Side chains and strand pairing in a minibinder against a BlaI/MecI/CopY family regulator

A tryptophan, presenting its broad ring from a β-strand, was the most distinctive residue of this site. It belonged to the target, a BlaI/MecI/CopY family transcriptional regulator from unclassified Candidatus Bathyarchaeota. The binder was a 66-residue miniprotein with three strands and a helix. All structures and outcomes here were computed, and none came from an assay.

Target sequence: MPFSLRVKFGSHEIEISGTREEVMKTIEELPDVVASVSKAFDAVDLKVKTSKPAASTVYPAISSSANCSEAVLKILETDWGKQQPRTLPELVNAMKANALHYPSTTLSGVLVWLVKKGRVKRWKTDKGYVYALTEKEA

Starting binder sequence: SPPPSYMEVPLYDRGRLIVRLLIYLEDGGRVGVVADYRNVTSPELLEEIREVRDRGVRVFRELRRQ

Here is the predicted structure of the unmutated complex.
Amino acid sequence: MPFSLRVKFGSHEIEISGTREEVMKTIEELPDVVASVSKAFDAVDLKVKTSKPAASTVYPAISSSANCSEAVLKILETDWGKQQPRTLPELVNAMKANALHYPSTTLSGVLVWLVKKGRVKRWKTDKGYVYALTEKEA
Amino acid sequence: SPPPSYMEVPLYDRGRLIVRLLIYLEDGGRVGVVADYRNVTSPELLEEIREVRDRGVRVFRELRRQ
């Protein structure tokens, strides 16, 4: 019976599968393997200089929206929303940056609805849920 | 292209999703980790998930260093 593990980063995915013992042993080398594969992908995409990330709070700009649901989906579709799962406070602040002042309880309820519809995925953390768009895979 | 701000690590046993790990960069640069457990059936599996988590954090840090 196969045991399998996927590592998803950026637009890339690595799958490791085998027996439980085989996969757990391979995990010991995982950082080096993933680093090597990632470097090969960058070489194919031509020279890419690594740049240090700037500590910047630049929220995405979105087009006008008819309701909270459309607005939060647009925010999560941006590069900002795709680079990191976002907390409710972060989403409230992104809304405010677009002159949208929905109560956090309204946004929370909308997010619950979007999770139920399969449009948004959520993860439970110490600080509450974080949210990201569901990938369009079946 | 820039390094990813998060990494997702789904783990399957016999085709069933056991856990979905999310490893991400918090505000201030610390690495955050969350686990969405689905079909964890034993304490032994929990221990193995912990090791996967620890290795995943190392992977994420290596990816960010490049």

Each design was made from the best design so far and compared with it. Changes, always in the binder, were carried forward only when the prediction improved.

1. In the computational screen, P4T was predicted to weaken binding. It replaced a rigid proline in the binder's opening loop with a more flexible, polar threonine. Neither version could be placed reliably on the target, so no contact explained the loss.

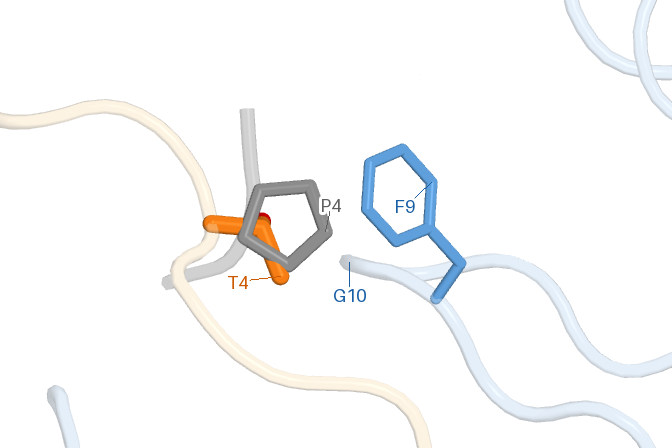
P4T near target Phe9 and Gly10, with the old side chain gray, the new one orange and target residues blue. Each close-up shows one of several predicted models, with close polar atoms joined by dashes; the text goes by what most predictions agree on, which may be fewer bonds.

2. The binder bearing L25F and R55E was expected to stick less well than the starting design. One change enlarged a side chain on the second strand, and the other reversed a charge on the helix. The binding geometry remained uncertain, and their effects could not be separated.

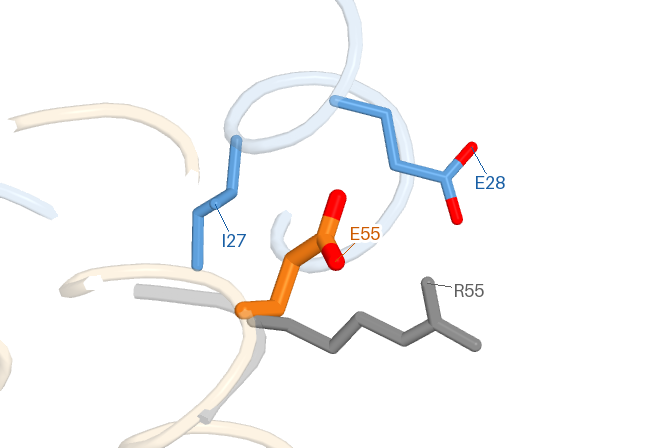
R55E near target Ile27 and Glu28, with the old binder laid onto the new pose.

3. Modeling suggested that S5L loosened binding relative to the starting design. A small polar residue in the opening loop became a larger hydrophobic one, but without a dependable complex the cause stayed unknown.

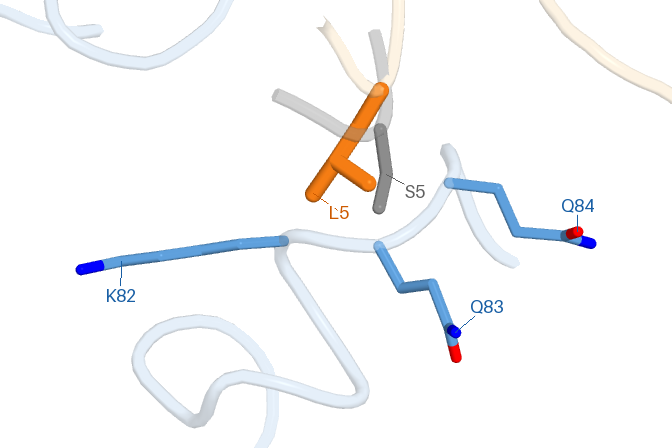
S5L near target Lys82, Gln83 and Gln84.

4. The predicted effect of P10E on target engagement was an improvement. The binder now had a defined placement, with Glu10 on its first strand making a backbone hydrogen bond and a salt bridge to target Arg6. Proline lacks an amide hydrogen and fits poorly in a sheet, so its removal probably allowed the strands to pair, while the acid suited the arginine. This became the best design so far.

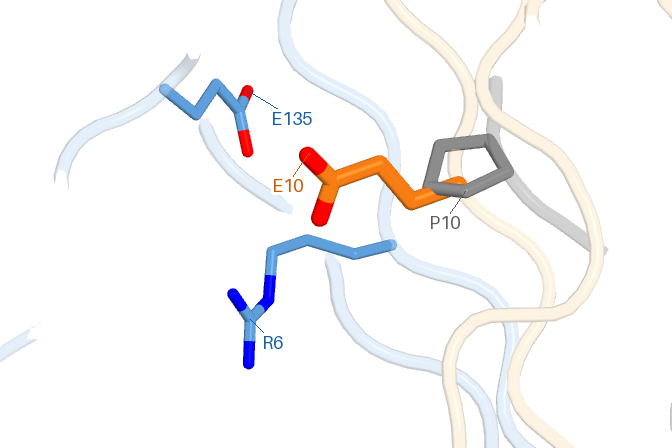
P10E with target Arg6 and Glu135.

5. What Q66S produced in the model was essentially unaltered binding. The binder's terminal glutamine had only grazed target Ala35 and Ser38, and serine found no lasting partner. There was apparently little to lose at this end of the chain.

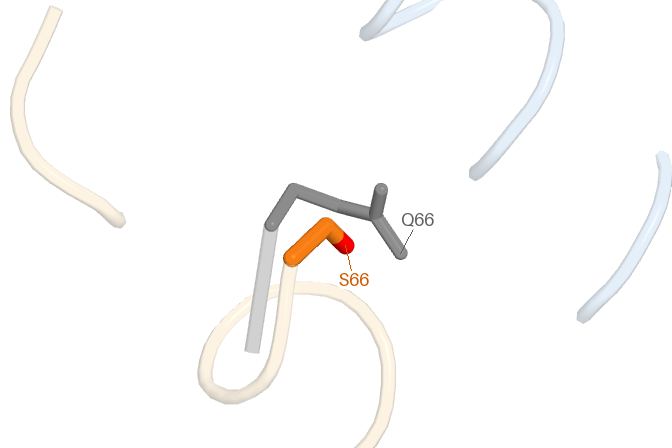
Q66S, with the old binder laid onto the new pose and no target residue near enough to draw.

6. For L11T, the computed verdict was neutral. Leucine on the first strand had rested against target Leu5, and threonine touched both Leu5 and Phe3. Meanwhile, binder Val9 and Tyr12 lost their packing against target Leu5 and Arg6, respectively. Threonine suits strands and retains a methyl group, so gains and losses may have balanced.

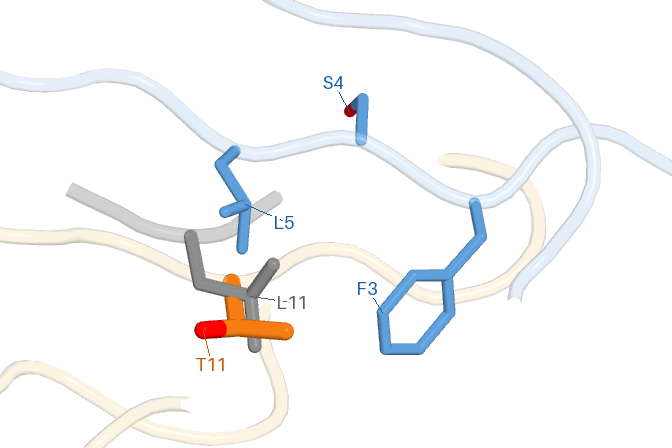
L11T beside target Phe3, Ser4 and Leu5.

7. Together, P4Y and Y6T were predicted to leave binding about unchanged. Tyrosine in the loop lay against target Phe9 and Gly10, as proline had. Threonine on the first strand, like the tyrosine before it, only brushed the area around target Lys8 and Gln83. With some packing gained and some lost elsewhere, the pair seemed to offer nothing extra.

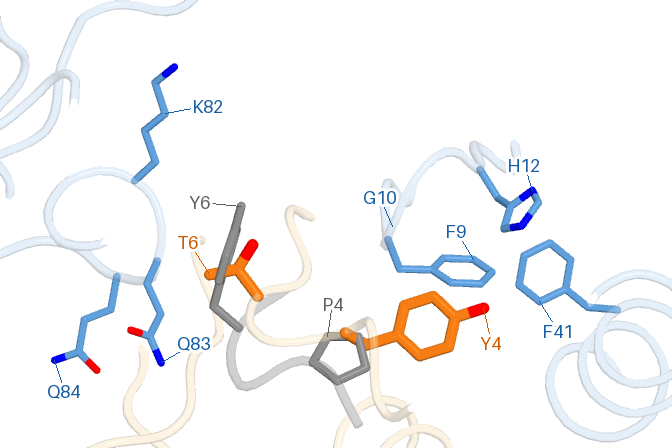
P4Y and Y6T near target Phe9, Gly10, Lys82, Gln83 and Gln84.

8. The binder carrying Y6R and L63A was predicted to hold the target less well than the best design so far. Its Arg6 formed a salt bridge with target Glu135 and a hydrogen bond to the backbone of target Leu133, and the binder shifted. On the helix, Leu63 had packed against target Phe9 and Val34, whereas alanine scarcely reached target Ser38. Lost hydrophobic packing may have outweighed the new polar contacts, though neither change was tested alone.

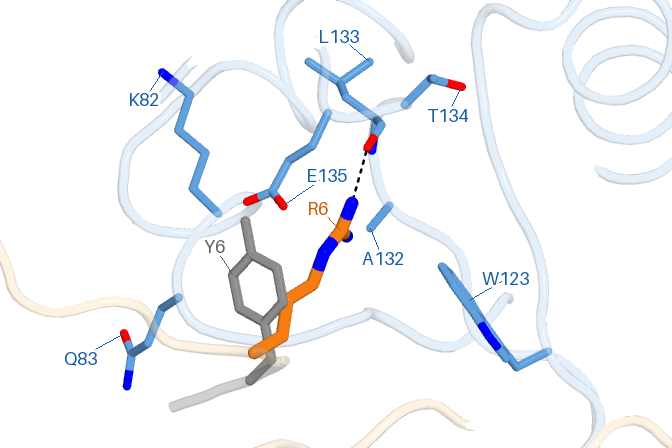
Y6R among target Trp123, Leu133, Thr134 and Glu135.

9. The modeled complex suggested that P4V made no real difference to binding. Valine kept the loop's contact with target Phe9 but not with Gly10. A compact nonpolar side chain appeared to be an adequate substitute for proline in this design.

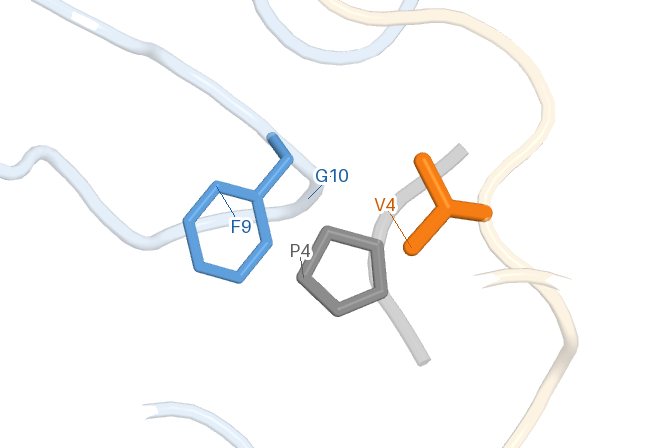
P4V beside target Phe9 and Gly10.

10. With V34I, predicted engagement was comparable to that of the best design so far. Both residues, on the binder's third strand, leaned on target Trp123, so the extra carbon reached no new partner. Elsewhere, binder Glu48 lost contact with target Met24 at no evident cost.

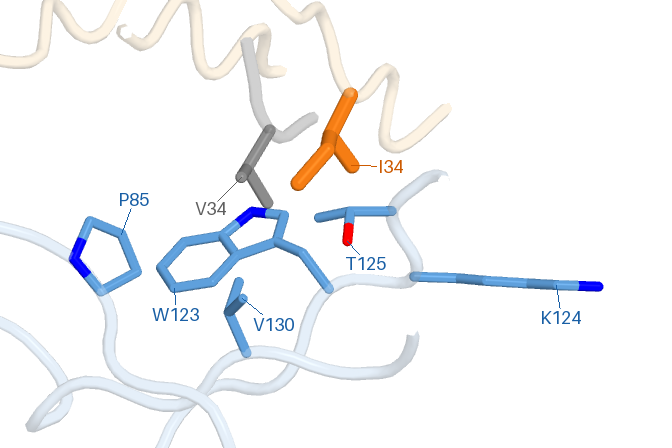
V34I with target Pro85, Trp123, Thr125 and Val130.

11. What L25N yielded was much the same predicted binding. Leucine on the second strand had made no persistent contact, while asparagine hydrogen-bonded to the backbone of target Gln83. The binder shifted, and its Ser1 and Ser5 gained hydrogen bonds too. Such exposed bonds compete with water, which may be why they brought no advantage.

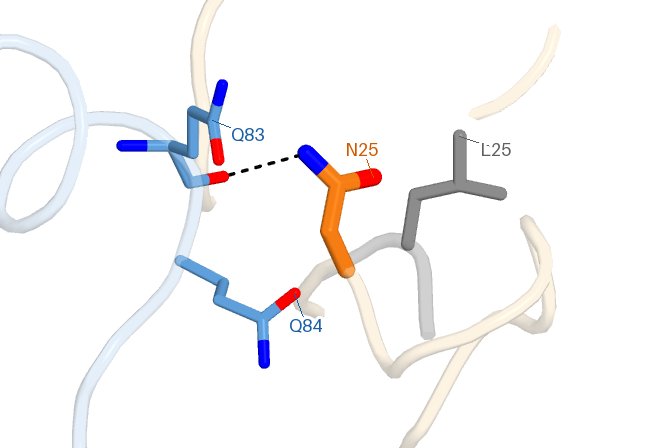
L25N near target Gln83 and Gln84.

12. For E8N, the computed verdict was a gain. Glutamate on the first strand had paired its backbone with target Lys8 and packed against it, but lay close to the like charge of target Glu135. Asparagine kept both Lys8 contacts and added a hydrogen bond to the backbone of target Gln83. Relief of repulsion was a plausible cause. E8N joined P10E in the best design so far.

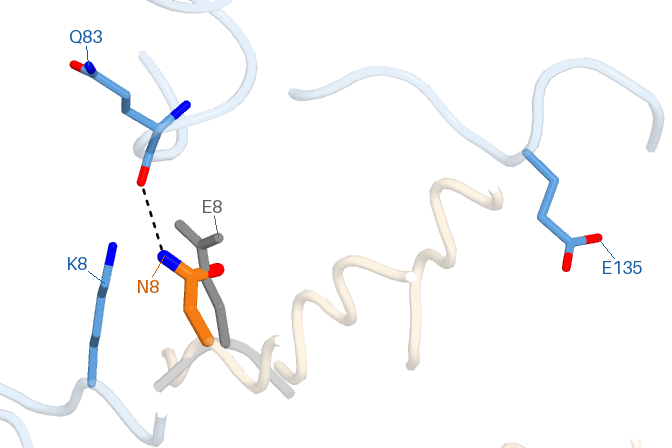
E8N with target Lys8, Gln83 and Glu135.

13. In the screen, A35S was predicted to leave binding as it was. Alanine and serine on the third strand both merely skimmed target Glu135, and the added hydroxyl found no hydrogen bond across the interface.

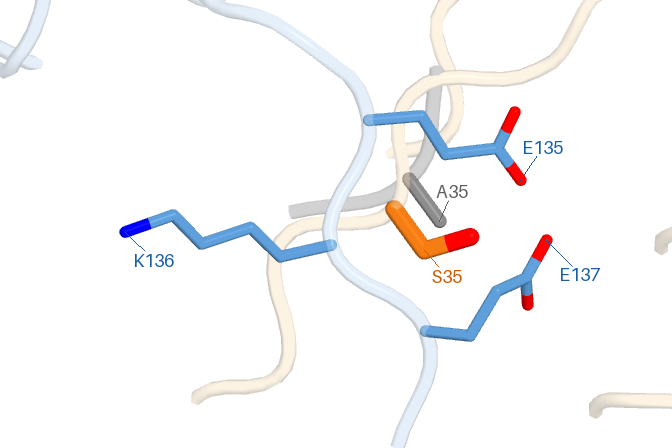
A35S near target Glu135, Lys136 and Glu137.

14. The binder bearing Y6F was expected to stick about as well as the best design so far. Its Tyr6 by now lay against target Gln84, Pro85 and Trp123, and phenylalanine retained the first two contacts. Binder Leu22 also lost touch with Trp123, while binder Glu26 gained a salt bridge to target Lys121. On balance, the hydroxyl seemed dispensable.

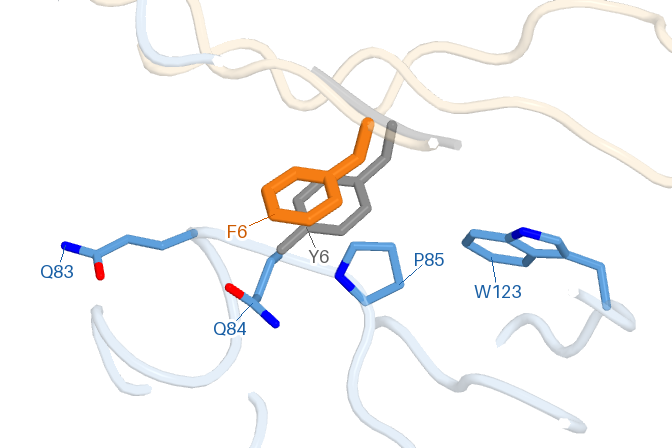
Y6F among target Gln83, Gln84, Pro85 and Trp123.

15. The modeled complex suggested that S5P and N8V together tightened binding greatly. Serine in the loop had touched only target Thr125, whereas proline also lay against Trp123. Valine preserved the backbone pairing and packing with target Lys8 but gave up the bond to Gln83. Nearby, binder Pro4 reached target Gly10, and binder Tyr6 reached target Val130. Proline packs well on aromatic rings and valine favors strands, so either or both could have helped. Both were carried forward into the best design so far.

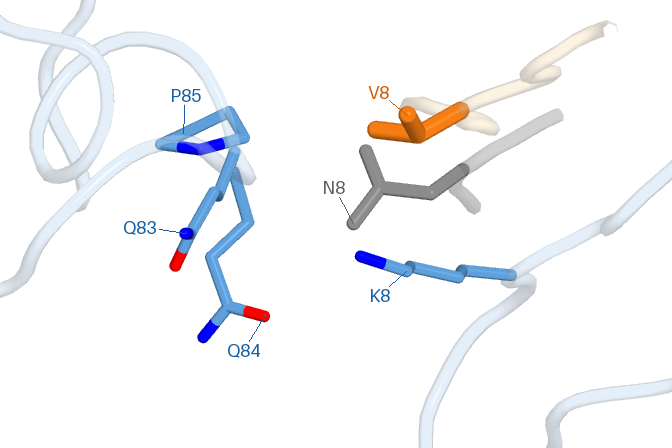
N8V with target Lys8, Gln83, Gln84 and Pro85.

16. With D13L and D36G, predicted engagement was sharply reduced. Leucine on the first strand kept the contact with target Phe3 and added Pro2. On the third strand, glycine gave up the packing and salt bridge that Asp36 had made with target Lys82, and binder Glu10 lost its bridges to target Arg6 and Lys8. The missing charge pairs offered a likely explanation, although each change's share was unresolved.

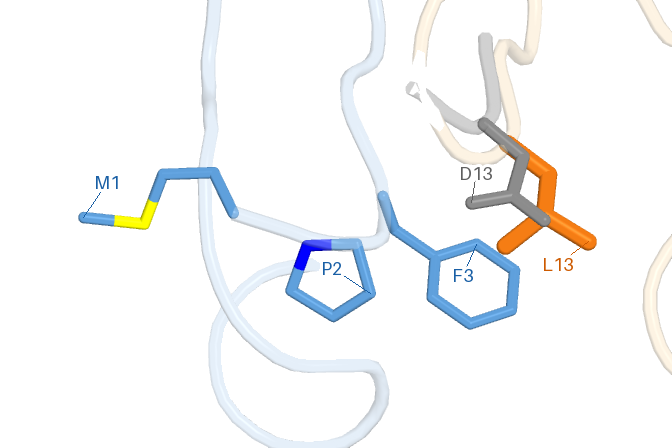
D13L beside target Met1, Pro2 and Phe3.

17. What S1R and E26V produced was weaker predicted binding. Neither residue at the binder's amino terminus held on to the target. Glu26 on its second strand had lightly touched target Lys121, and valine did not. The contacts explained little, though a more positive binder might have suited this lysine-rich surface less well.

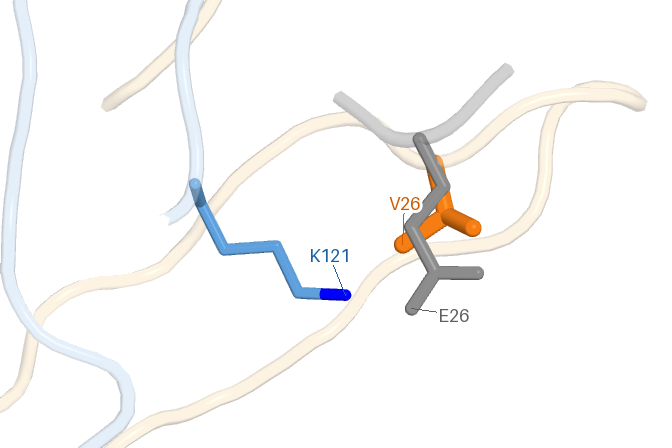
E26V near target Lys121.

18. For R20Y with D36E, the computed verdict was a large loss. Arg20 on the binder's second strand had formed a salt bridge with target Asp79 and packed against Lys82 and Gln83, while tyrosine only grazed target Lys121. Binder Glu36 kept the negative charge yet lost target Lys82. The binder shifted, and its Pro5 left target Trp123. The two original charge pairs had probably helped to hold it in position.

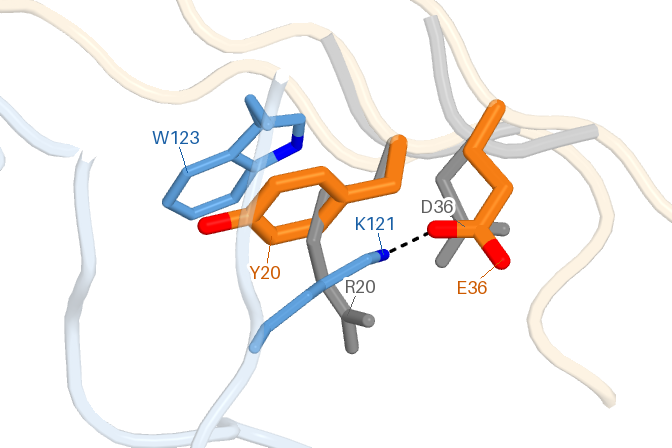
R20Y and D36E with target Lys121 and Trp123, the old binder laid onto the new pose.

19. In the screen, R20D was predicted to weaken binding greatly. Aspartate lost the arginine's contacts with target Asp79, Lys82 and Gln83, instead bridging to target Lys121 and touching Trp123. The binder moved, and its Pro4 and Pro5 lost packing. This single change isolated the importance of binder Arg20, whose length and positive charge probably suited Asp79.

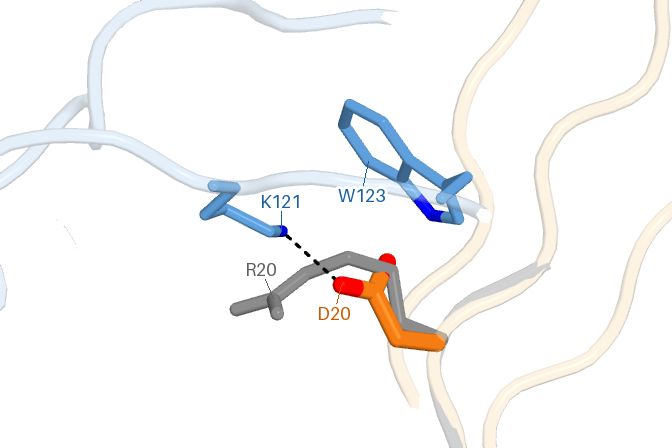
R20D with target Lys121 and Trp123, the old binder laid onto the new pose.

Design 15 was the best overall, differing from the start by S5P, E8V and P10E. It was predicted to bind far better than the starting design, through a confidently modeled interface.

Final binder sequence: SPPPPYMVVELYDRGRLIVRLLIYLEDGGRVGVVADYRNVTSPELLEEIREVRDRGVRVFRELRRQ

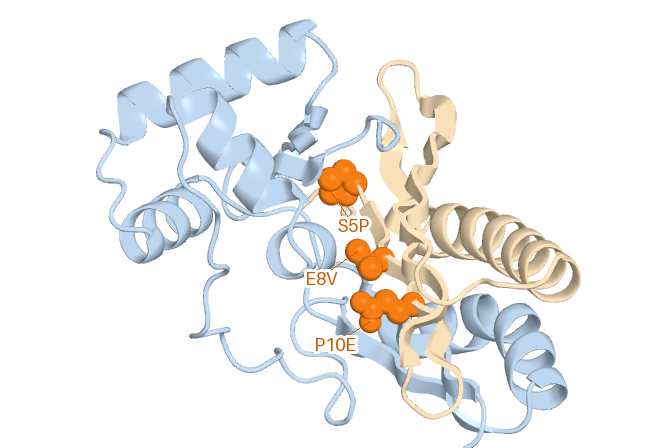
The whole final complex, with the target pale blue, the binder pale orange and side chains that differ from the start as orange spheres.

The predictions favored a first strand that paired with the target's amino-terminal strand, joining binder Val8, Glu10 and Tyr12 to target Lys8, Arg6 and Ser4. Position 10 did better with glutamate than proline, and position 8 with an uncharged residue. Valine there did best in combination with binder Pro5 against target Trp123.

They also favored complementary charges, with binder Arg20 facing target Asp79 and binder Asp36 facing target Lys82. Along the binder's helix, hydrophobic Val59, Phe60 and Leu63 covered target Phe9, Leu30, Pro31 and Val34, while binder Arg55 paired with target Glu28, though none of these helix positions was tested alone.

Binder positions 11, 34, 35 and 66 tolerated the substitutions tried. The predictions argued against proline within the pairing strand, an acid at position 8 or 20 and, less certainly, replacing Asp36 or trimming Leu63. New polar contacts elsewhere did not make up for losing the central ones.